# Designing an antibody against a DUF3558 protein

The target is a DUF3558 domain-containing protein from Labedaea rhizosphaerae. The binding site lay across a set of strands rich in arginine, bordered by helices and loops.

Target sequence: MSACSFGANGSGFRVHDVPGCMLTAAEVTRQSGLSMSSAVDAGAHTALPDGERLCVYSGPGRERVSVQVMLTDHDGAFAEQRKQLSTASDVSSVEVGDEAARGVTIRDFGSRITIVARVGAGYLRVDVDAPYALGTSAPVRAEHLANACVEAMTA

The starting binder was an antibody Fv: VH: EVQLQQPGPVLVKPGASVRMSCKASGYTSTSSTTNWVKQSHGKSLEWIGIISPLAGFTKYNQKFKGKATLTVDTSSSTAYMELNSLTSEDSAVYYCTRNIDYSDSSLIFEYWGQGTSVTVSS VL: DVVLTQTPLSLPVNIGDQASISCKSTKSLNPFNVLDEFDWYLQKPGQSPQLLIYLTFLRASGVPDRFSGSGSGTDFTLKISRVEAEDLGVYYCFQYDGGYTFGSGTKLEIK

Co-folded model of the target and the binder:
Amino acid sequence: MSACSFGANGSGFRVHDVPGCMLTAAEVTRQSGLSMSSAVDAGAHTALPDGERLCVYSGPGRERVSVQVMLTDHDGAFAEQRKQLSTASDVSSVEVGDEAARGVTIRDFGSRITIVARVGAGYLRVDVDAPYALGTSAPVRAEHLANACVEAMTA
Amino acid sequence: EVQLQQPGPVLVKPGASVRMSCKASGYTSTSSTTNWVKQSHGKSLEWIGIISPLAGFTKYNQKFKGKATLTVDTSSSTAYMELNSLTSEDSAVYYCTRNIDYSDSSLIFEYWGQGTSVTVSS
Amino acid sequence: DVVLTQTPLSLPVNIGDQASISCKSTKSLNPFNVLDEFDWYLQKPGQSPQLLIYLTFLRASGVPDRFSGSGSGTDFTLKISRVEAEDLGVYYCFQYDGGYTFGSGTKLEIK
Repeated sequence: MSACSFGANGSGFRVHDVPGCMLTAAEVTRQSGLSMSSAVDAGAHTALPDGERLCVYSGPGRERVSVQVMLTDHDGAFAEQRKQLSTASDVSSVEVGDEAARGVTIRDFGSRITIVARVGAGYLRVDVDAPYALGTSAPVRAEHLANACVEAMTA
Repeated sequence: EVQLQQPGPVLVKPGASVRMSCKASGYTSTSSTTNWVKQSHGKSLEWIGIISPLAGFTKYNQKFKGKATLTVDTSSSTAYMELNSLTSEDSAVYYCTRNIDYSDSSLIFEYWGQGTSVTVSS
Repeated sequence: DVVLTQTPLSLPVNIGDQASISCKSTKSLNPFNVLDEFDWYLQKPGQSPQLLIYLTFLRASGVPDRFSGSGSGTDFTLKISRVEAEDLGVYYCFQYDGGYTFGSGTKLEIK
């Protein structure tokens, strides 16, 4: 094969414009297994870079989910975030979008699961935070949530 | 209306211990997280520690490990802090703060008590 | 450990002025975080502190829209578009990314 016949990672995903909160709090609850009672569109409260969407979901047990989307990853955020995740945690490759990594970080009084994914020309990040150690099914549930986000941003 | 009730000023001798309370009213959840904050005269705020019955843990600022002890009586919605081996450096106002279960869980210090002034006499 | 340094330490203003308070951390708050866990509190004379801004930019319940927060990394800012008498007091920044740290405080006072 010639170098001209290799494109960059060809993608079956086409990212379209989405609202700041692509999923409802109920949908996030269903996918993450964490009870979410609110969803806050960060773009309604502060200026975000062009093409960035950010939603913050909150629940009564002090759980938090955040979903960041970049419609086009002009600045290499996926590569940088994947690198940072590898510094902070053991990283697994996961089946989300075109390429994705998952890490689990132990915080001072809680835990975080992070999934970063390349999706077409865009980028997705999902954080699941709790003030306690998440159960053994939580990484898989976070992947289900991330895949629901990929569907929402590519539907 | 949520209120956090703390005792009024106390005067104590060096070397003594003091135990102060933080009682919530207008809210009955036993799952509330309580933080404690120190404010010395003319100085900034310092976080002392957190006790969370729902999360099942207590955590201290390293500066206050061995100095402060946090407990909760969930049946009375009352949190306690004990300070031991008091010195003049412990003279300060001590605030309790709480988060309410049905509020936005991103809030750290949602409600504040009025503070308890502790004076360690020399 | 993270240290938060506020500037200025004292900010004299006239009623109706715009005010801006800076808070800098000695380390970037975790650059991996999408949401900087960073708050602003106001302590009015003779009162306990009260929350103004959480998660860098979200106003707490009942806080007027003349207050706004912004920043990332090491640099955070609180702005008051038109100062009113009820805004006077000491402002503290606060972070909780790997421990809980308050800033040094900024006193907003009449010029």

The prefixes H: and L: mark the binder's heavy and light chains, and unprefixed residues belong to the target. Numbering is sequential along each chain and follows no antibody scheme. Every structure and outcome here is a computer prediction, with no laboratory measurement behind it.

1. The first candidate combined H:S105T and L:V34S. In CDR-H3, H:S105 lay against R62 and hydrogen-bonded to the backbone of E63, while L:V34 in CDR-L1 touched L54, Q68 and R125. The pair seemed to hurt predicted binding, so the starting design stayed. The variant had no reliable pose. Serine may have lost valine's packing, or threonine may have crowded its neighbours.

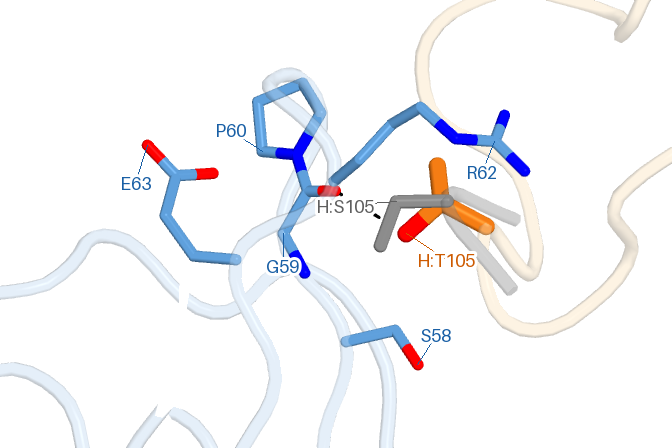
H:S105T near S58, R62 and E63, with the old side chain gray, the new one orange and target residues blue. Each close-up shows one of several predicted models, with close polar atoms joined by dashes; the text goes by what most predictions agree on, which may be fewer bonds.

2. H:S105W and L:V34E replaced the same serine beside R62 and E63 and the same valine on L54, Q68 and R125. Against the best design so far, this variant was predicted to bind far more weakly. Its placement was uncertain. Tryptophan's bulk and glutamate's charge beside the nonpolar L54 were both plausible causes.

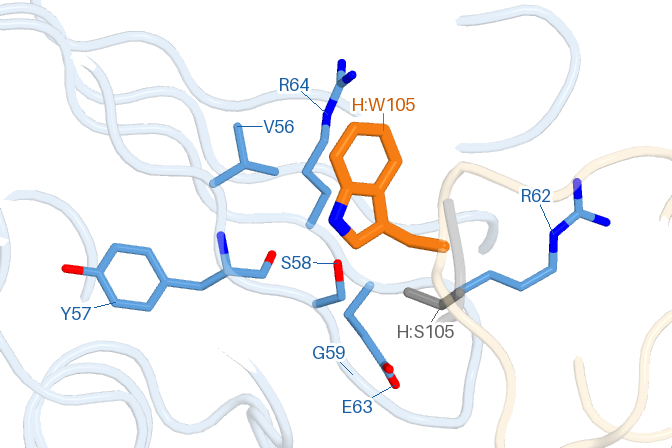
H:S105W with target residues including S58, R62, E63 and R64.

3. H:L107I changed a CDR-H3 leucine whose backbone hydrogen-bonded to R62. The thing to know about this substitution is that it left the modelled interaction about the same, and it was not kept. Isoleucine only grazed R62. Elsewhere, L:L55 gained contact with R64 and L:L35 lost contact with L54, so small gains and losses may have cancelled.

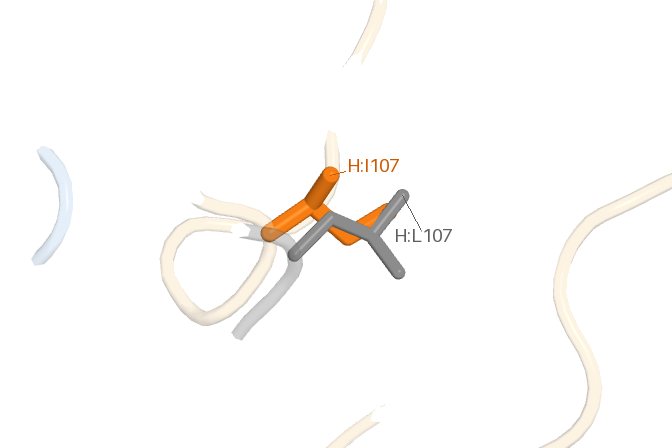
H:L107I, with no target residue near enough to be drawn.

4. L:L35K put lysine in place of a CDR-L1 leucine that rested on L54 and V56. It appeared to hurt predicted binding badly. No dependable pose emerged, but the likely problem was a charged side chain facing a hydrophobic patch, which offers little in return for the water a charge must shed.

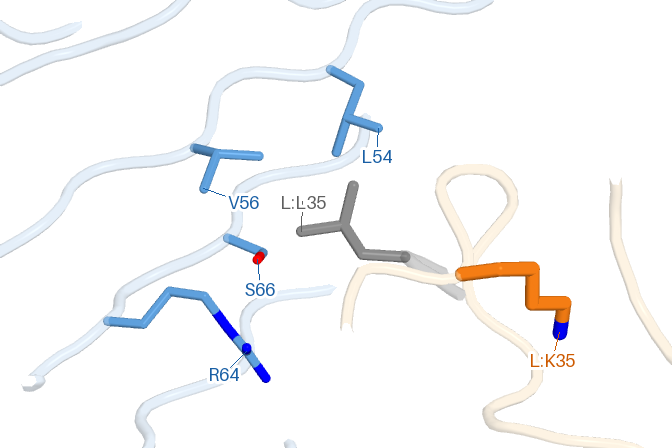
L:L35K beside L54, V56, R64 and S66.

5. Next came H:D104Q with L:F32S. H:D104 in CDR-H3 hydrogen-bonded to S58. L:F32 in CDR-L1 nestled against Q81, Q84, L85 and T114, with a hydrogen bond from its backbone to R125. The variant's computed binding was far weaker than that of the best design so far. Its pose was unresolved. Removing a well-packed aromatic ring was a plausible cause, though the heavy-chain substitution could have contributed.

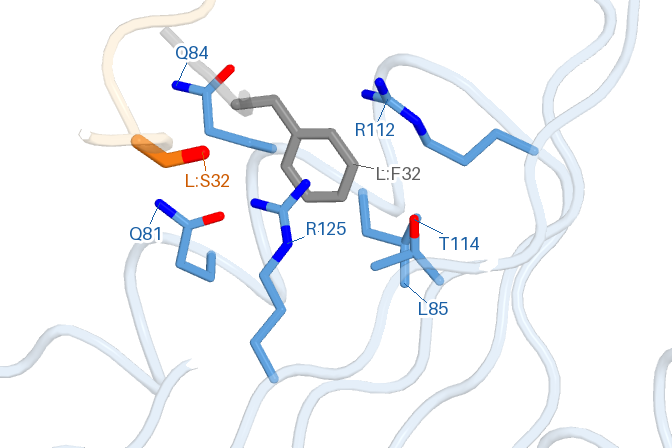
L:F32S among Q81, Q84, L85, T114 and R125, with the variant laid onto the earlier pose.

6. L:N33L replaced the CDR-L1 asparagine that hydrogen-bonded to R112. This substitution weakened the predicted interaction, leaving the starting design in place. The new contacts could not be read with confidence. Leucine is close to asparagine in size but has no polar group, which suggested that the hydrogen bond mattered.

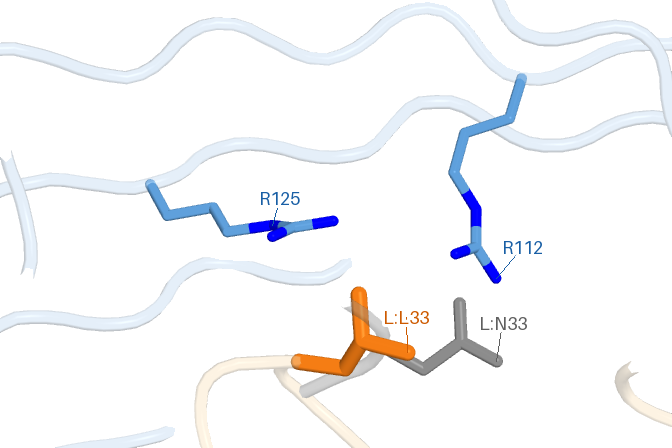
L:N33L next to R112 and R125.

7. This candidate paired H:S31Y with H:S106I. H:S31 in CDR-H1 had no consistent contact with the target, and H:S106 in CDR-H3 only brushed S58 and R64. The pair seemed to help predicted binding, and both were carried forward. H:I106 packed against R64, while H:Y31 found no stable partner. The pose also shifted: H:F57 moved from F109 to D108, H:S105 met D129, and H:L107 met F109. H:K59 lost its F109 contact and its hydrogen bond to the D108 backbone. Isoleucine may have suited the hydrocarbon stretch of the arginine side chain, but neither substitution was tested alone.

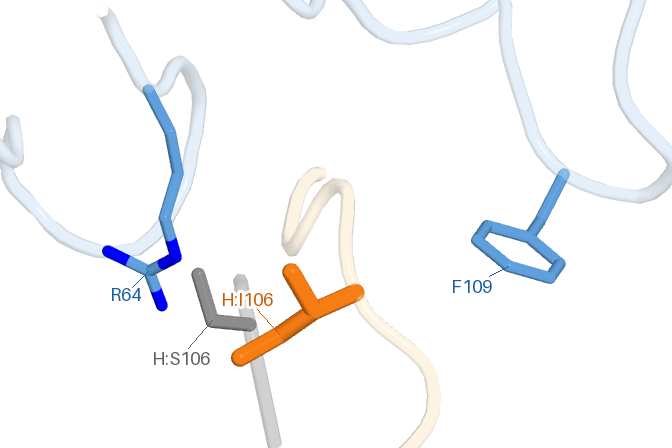
H:S106I near R64 and F109, with the old binder laid onto the new pose.

8. H:F57L and H:S105R altered the CDR-H2 phenylalanine now on D108 and the serine now on D129. Compared with the new best design so far, the variant was expected to bind much more weakly. It could not be placed reliably. Arginine might pair with D129, but it is long and could have been repelled by R62 and R64. Losing the phenylalanine ring may also have cost packing.

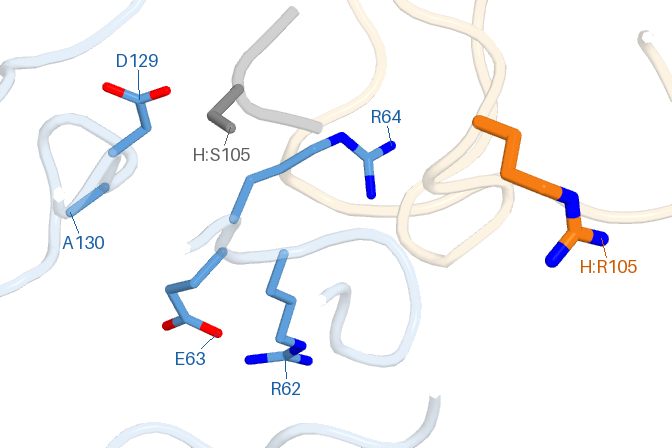
H:S105R near R62, E63, R64 and D129, with the variant laid onto the earlier pose.

9. H:I106Q and L:P31H replaced the isoleucine on R64 and a CDR-L1 proline that lightly touched Q81. Together they greatly weakened the modelled interaction. With no trustworthy pose, two explanations remained open: glutamine may have given up nonpolar packing, and removing proline may have loosened a loop that carried much of the interface.

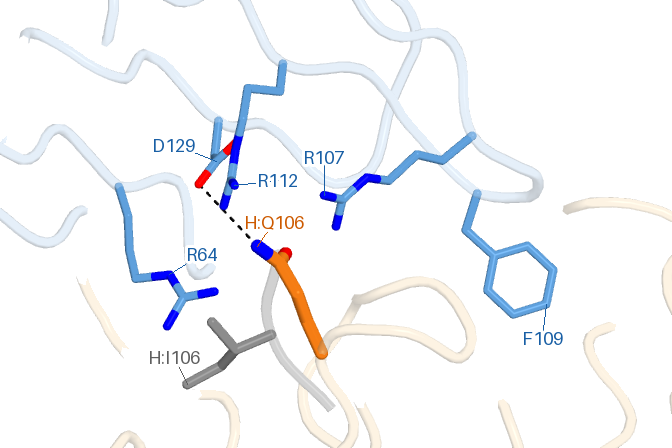
H:I106Q among R64, R107, F109, R112 and D129.

10. L:F32Y added a hydroxyl to the phenylalanine that now lay against Q84 and still hydrogen-bonded to R125 through its backbone. It seemed to hurt predicted binding severely. No clear pose was available to explain why. The space beside the helix may have had no room, or no partner, for a polar tip on the ring.

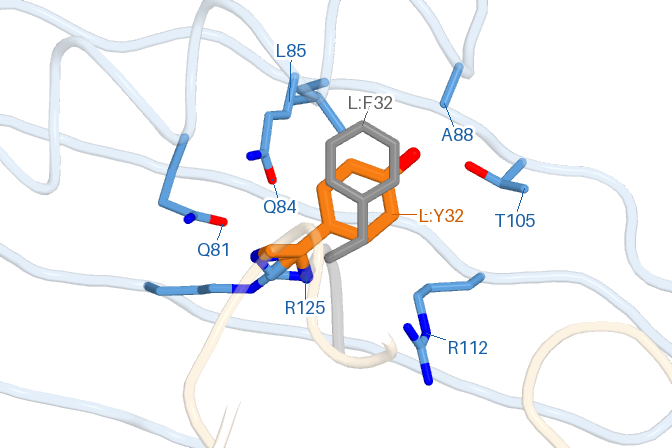
L:F32Y with target residues including Q81, Q84, L85 and R125.

11. H:T33I in CDR-H1 and L:A60E in CDR-L2 changed residues that had no lasting contact with the target. The variant was predicted to bind more tightly than the best design so far, and both substitutions were kept. H:I33 packed against F109, L:E60 formed a salt bridge with R62, and L:F32 regained contact with Q81. Each new side chain matched its partner, nonpolar to aromatic and acid to base, so either or both could have helped.

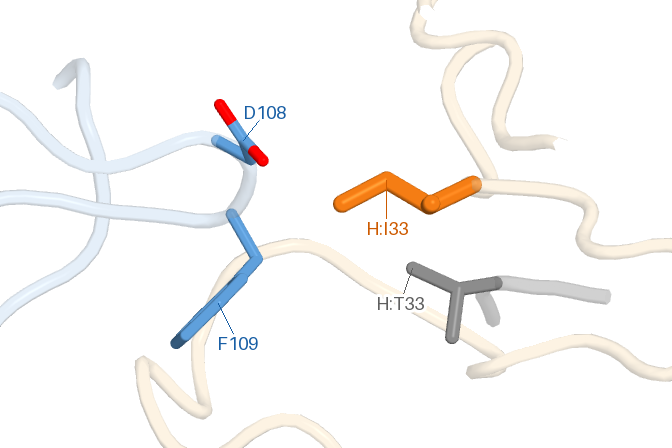
H:T33I beside D108 and F109.

12. H:D104M came with L:F57Y. By now H:D104 only skimmed G61, F109 and P131, while L:F57 in CDR-L2 sat on A42, H45 and T46. The pair sharply weakened the computed interaction and was dropped. H:M104 lay against R62, H:S103 reached P131, and L:Y57 kept A42 and H45 but lost T46. These modest changes did not explain so large a decline.

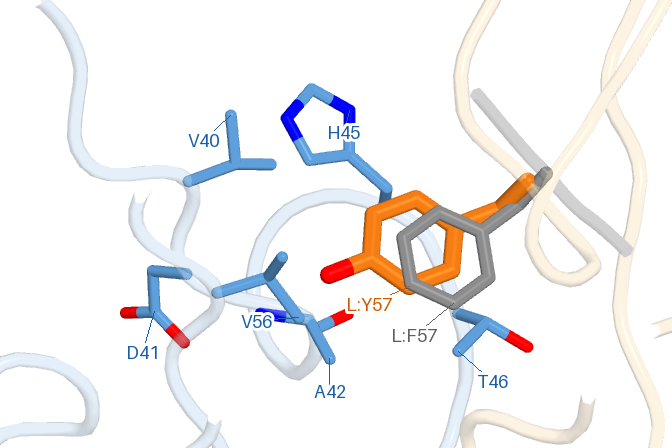
L:F57Y near V40, A42, H45 and T46.

13. H:D104S alone replaced that same aspartate at the fringe of G61, F109 and P131. It appeared to help predicted binding and was carried forward. Serine made only glancing contact with R62, F109 and G110, but its neighbour H:S105 gained a backbone hydrogen bond to R107 and a hydrogen bond to D129. The benefit was probably indirect, with a small, uncharged residue letting the loop settle near the acidic D129.

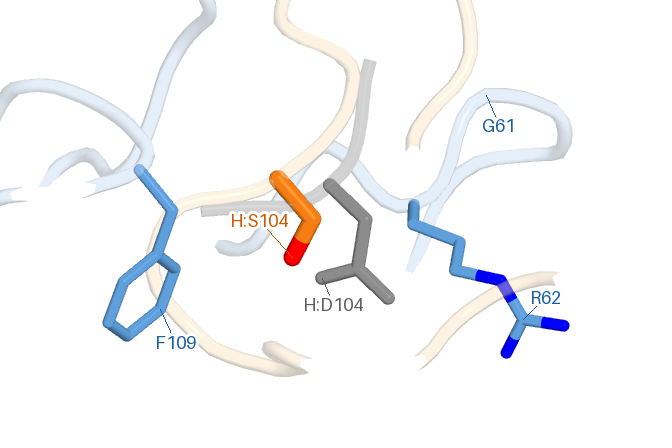
H:D104S near G61, R62 and F109.

14. L:L35V shortened the leucine covering L54 and V56. Set against the best design so far, the variant was predicted to bind more weakly. Valine kept L54 but lost V56, which L:F57 picked up. H:L107 gained F109 and H:I108 gained R62, while packing was lost between H:I50 and D108, H:S105 and G110, and H:I106 and D129. Taken with the lysine result, this suggested that the position needed reach as well as nonpolar character.

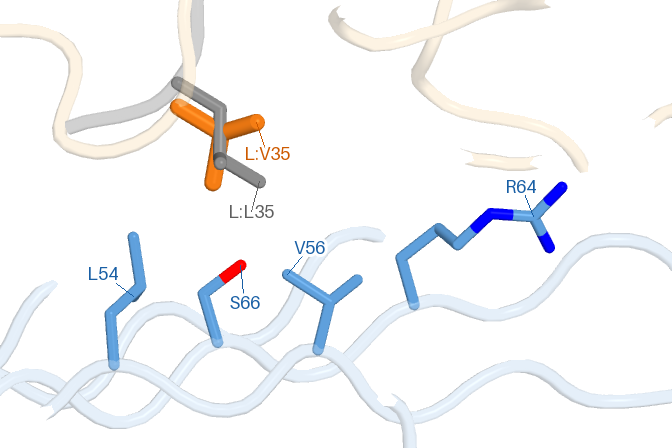
L:L35V beside L54, V56, R64 and S66.

15. L:Y96S replaced a CDR-L3 tyrosine that leaned on F109. The substitution weakened the predicted interaction and was not kept. Serine made no persistent contact. Although H:K59 gained packing with D108 and H:L107 with F109, H:I33 lost F109, H:I50 lost D108 and H:S105 lost G110. The tyrosine ring probably helped hold the target's loop between the two antibody chains.

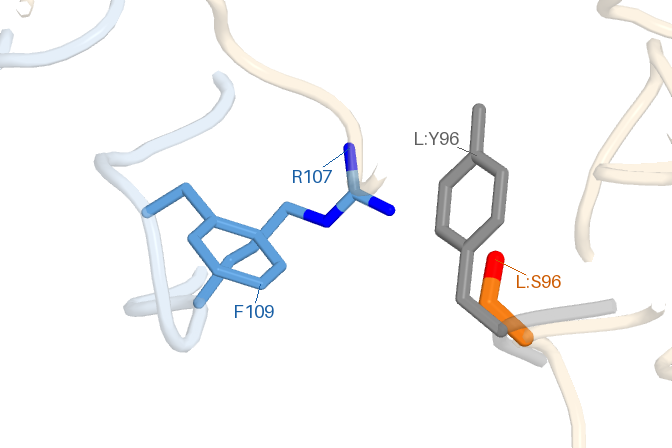
L:Y96S next to R107 and F109.

The best design overall was candidate 13, carrying H:S31Y, H:T33I, H:D104S, H:S106I and L:A60E. Its predicted binding was far better than the starting design's, and its interface was modelled with confidence.

Final sequence: VH: EVQLQQPGPVLVKPGASVRMSCKASGYTSTYSITNWVKQSHGKSLEWIGIISPLAGFTKYNQKFKGKATLTVDTSSSTAYMELNSLTSEDSAVYYCTRNIDYSSSILIFEYWGQGTSVTVSS VL: DVVLTQTPLSLPVNIGDQASISCKSTKSLNPFNVLDEFDWYLQKPGQSPQLLIYLTFLRESGVPDRFSGSGSGTDFTLKISRVEAEDLGVYYCFQYDGGYTFGSGTKLEIK

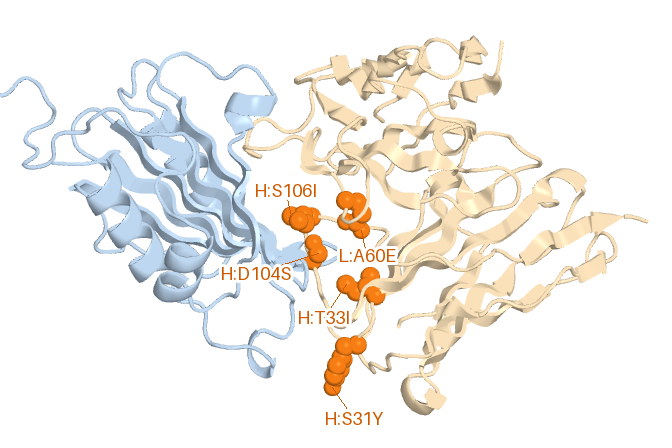
The final complex, with the target pale blue, the binder pale orange and the side chains that differ from the start shown as orange spheres.

On the light chain, the predictions favored keeping CDR-L1 intact: phenylalanine at L:32 against Q81, Q84 and L85, a hydrogen-bonding asparagine at L:33 for R112, valine at L:34 by Q68 and R125, and leucine at L:35 across L54 and V56. Nearby, the final design kept L:F57 over V40, A42 and H45.

Around the target's arginines, they favored a mix of acids and nonpolar packing. L:E37 paired with R107, L:E60 and H:E110 paired with R62, and H:I106 and L:L55 lay against R64. F109 was met by the hydrophobic side chains of H:I33, H:I108 and L:Y96, while D108 had polar partners in H:K59 and L:Y100. Small serines were preferred at H:104 and H:105.

The predictions argued against a charged or shorter side chain at L:35, a hydroxyl on the L:32 ring, leucine at L:33, and loss of the ring at L:96. Larger residues at H:104 and H:105, polar ones at L:34 and H:106, and tyrosine at L:57 also looked unfavorable, though that evidence came only from paired substitutions.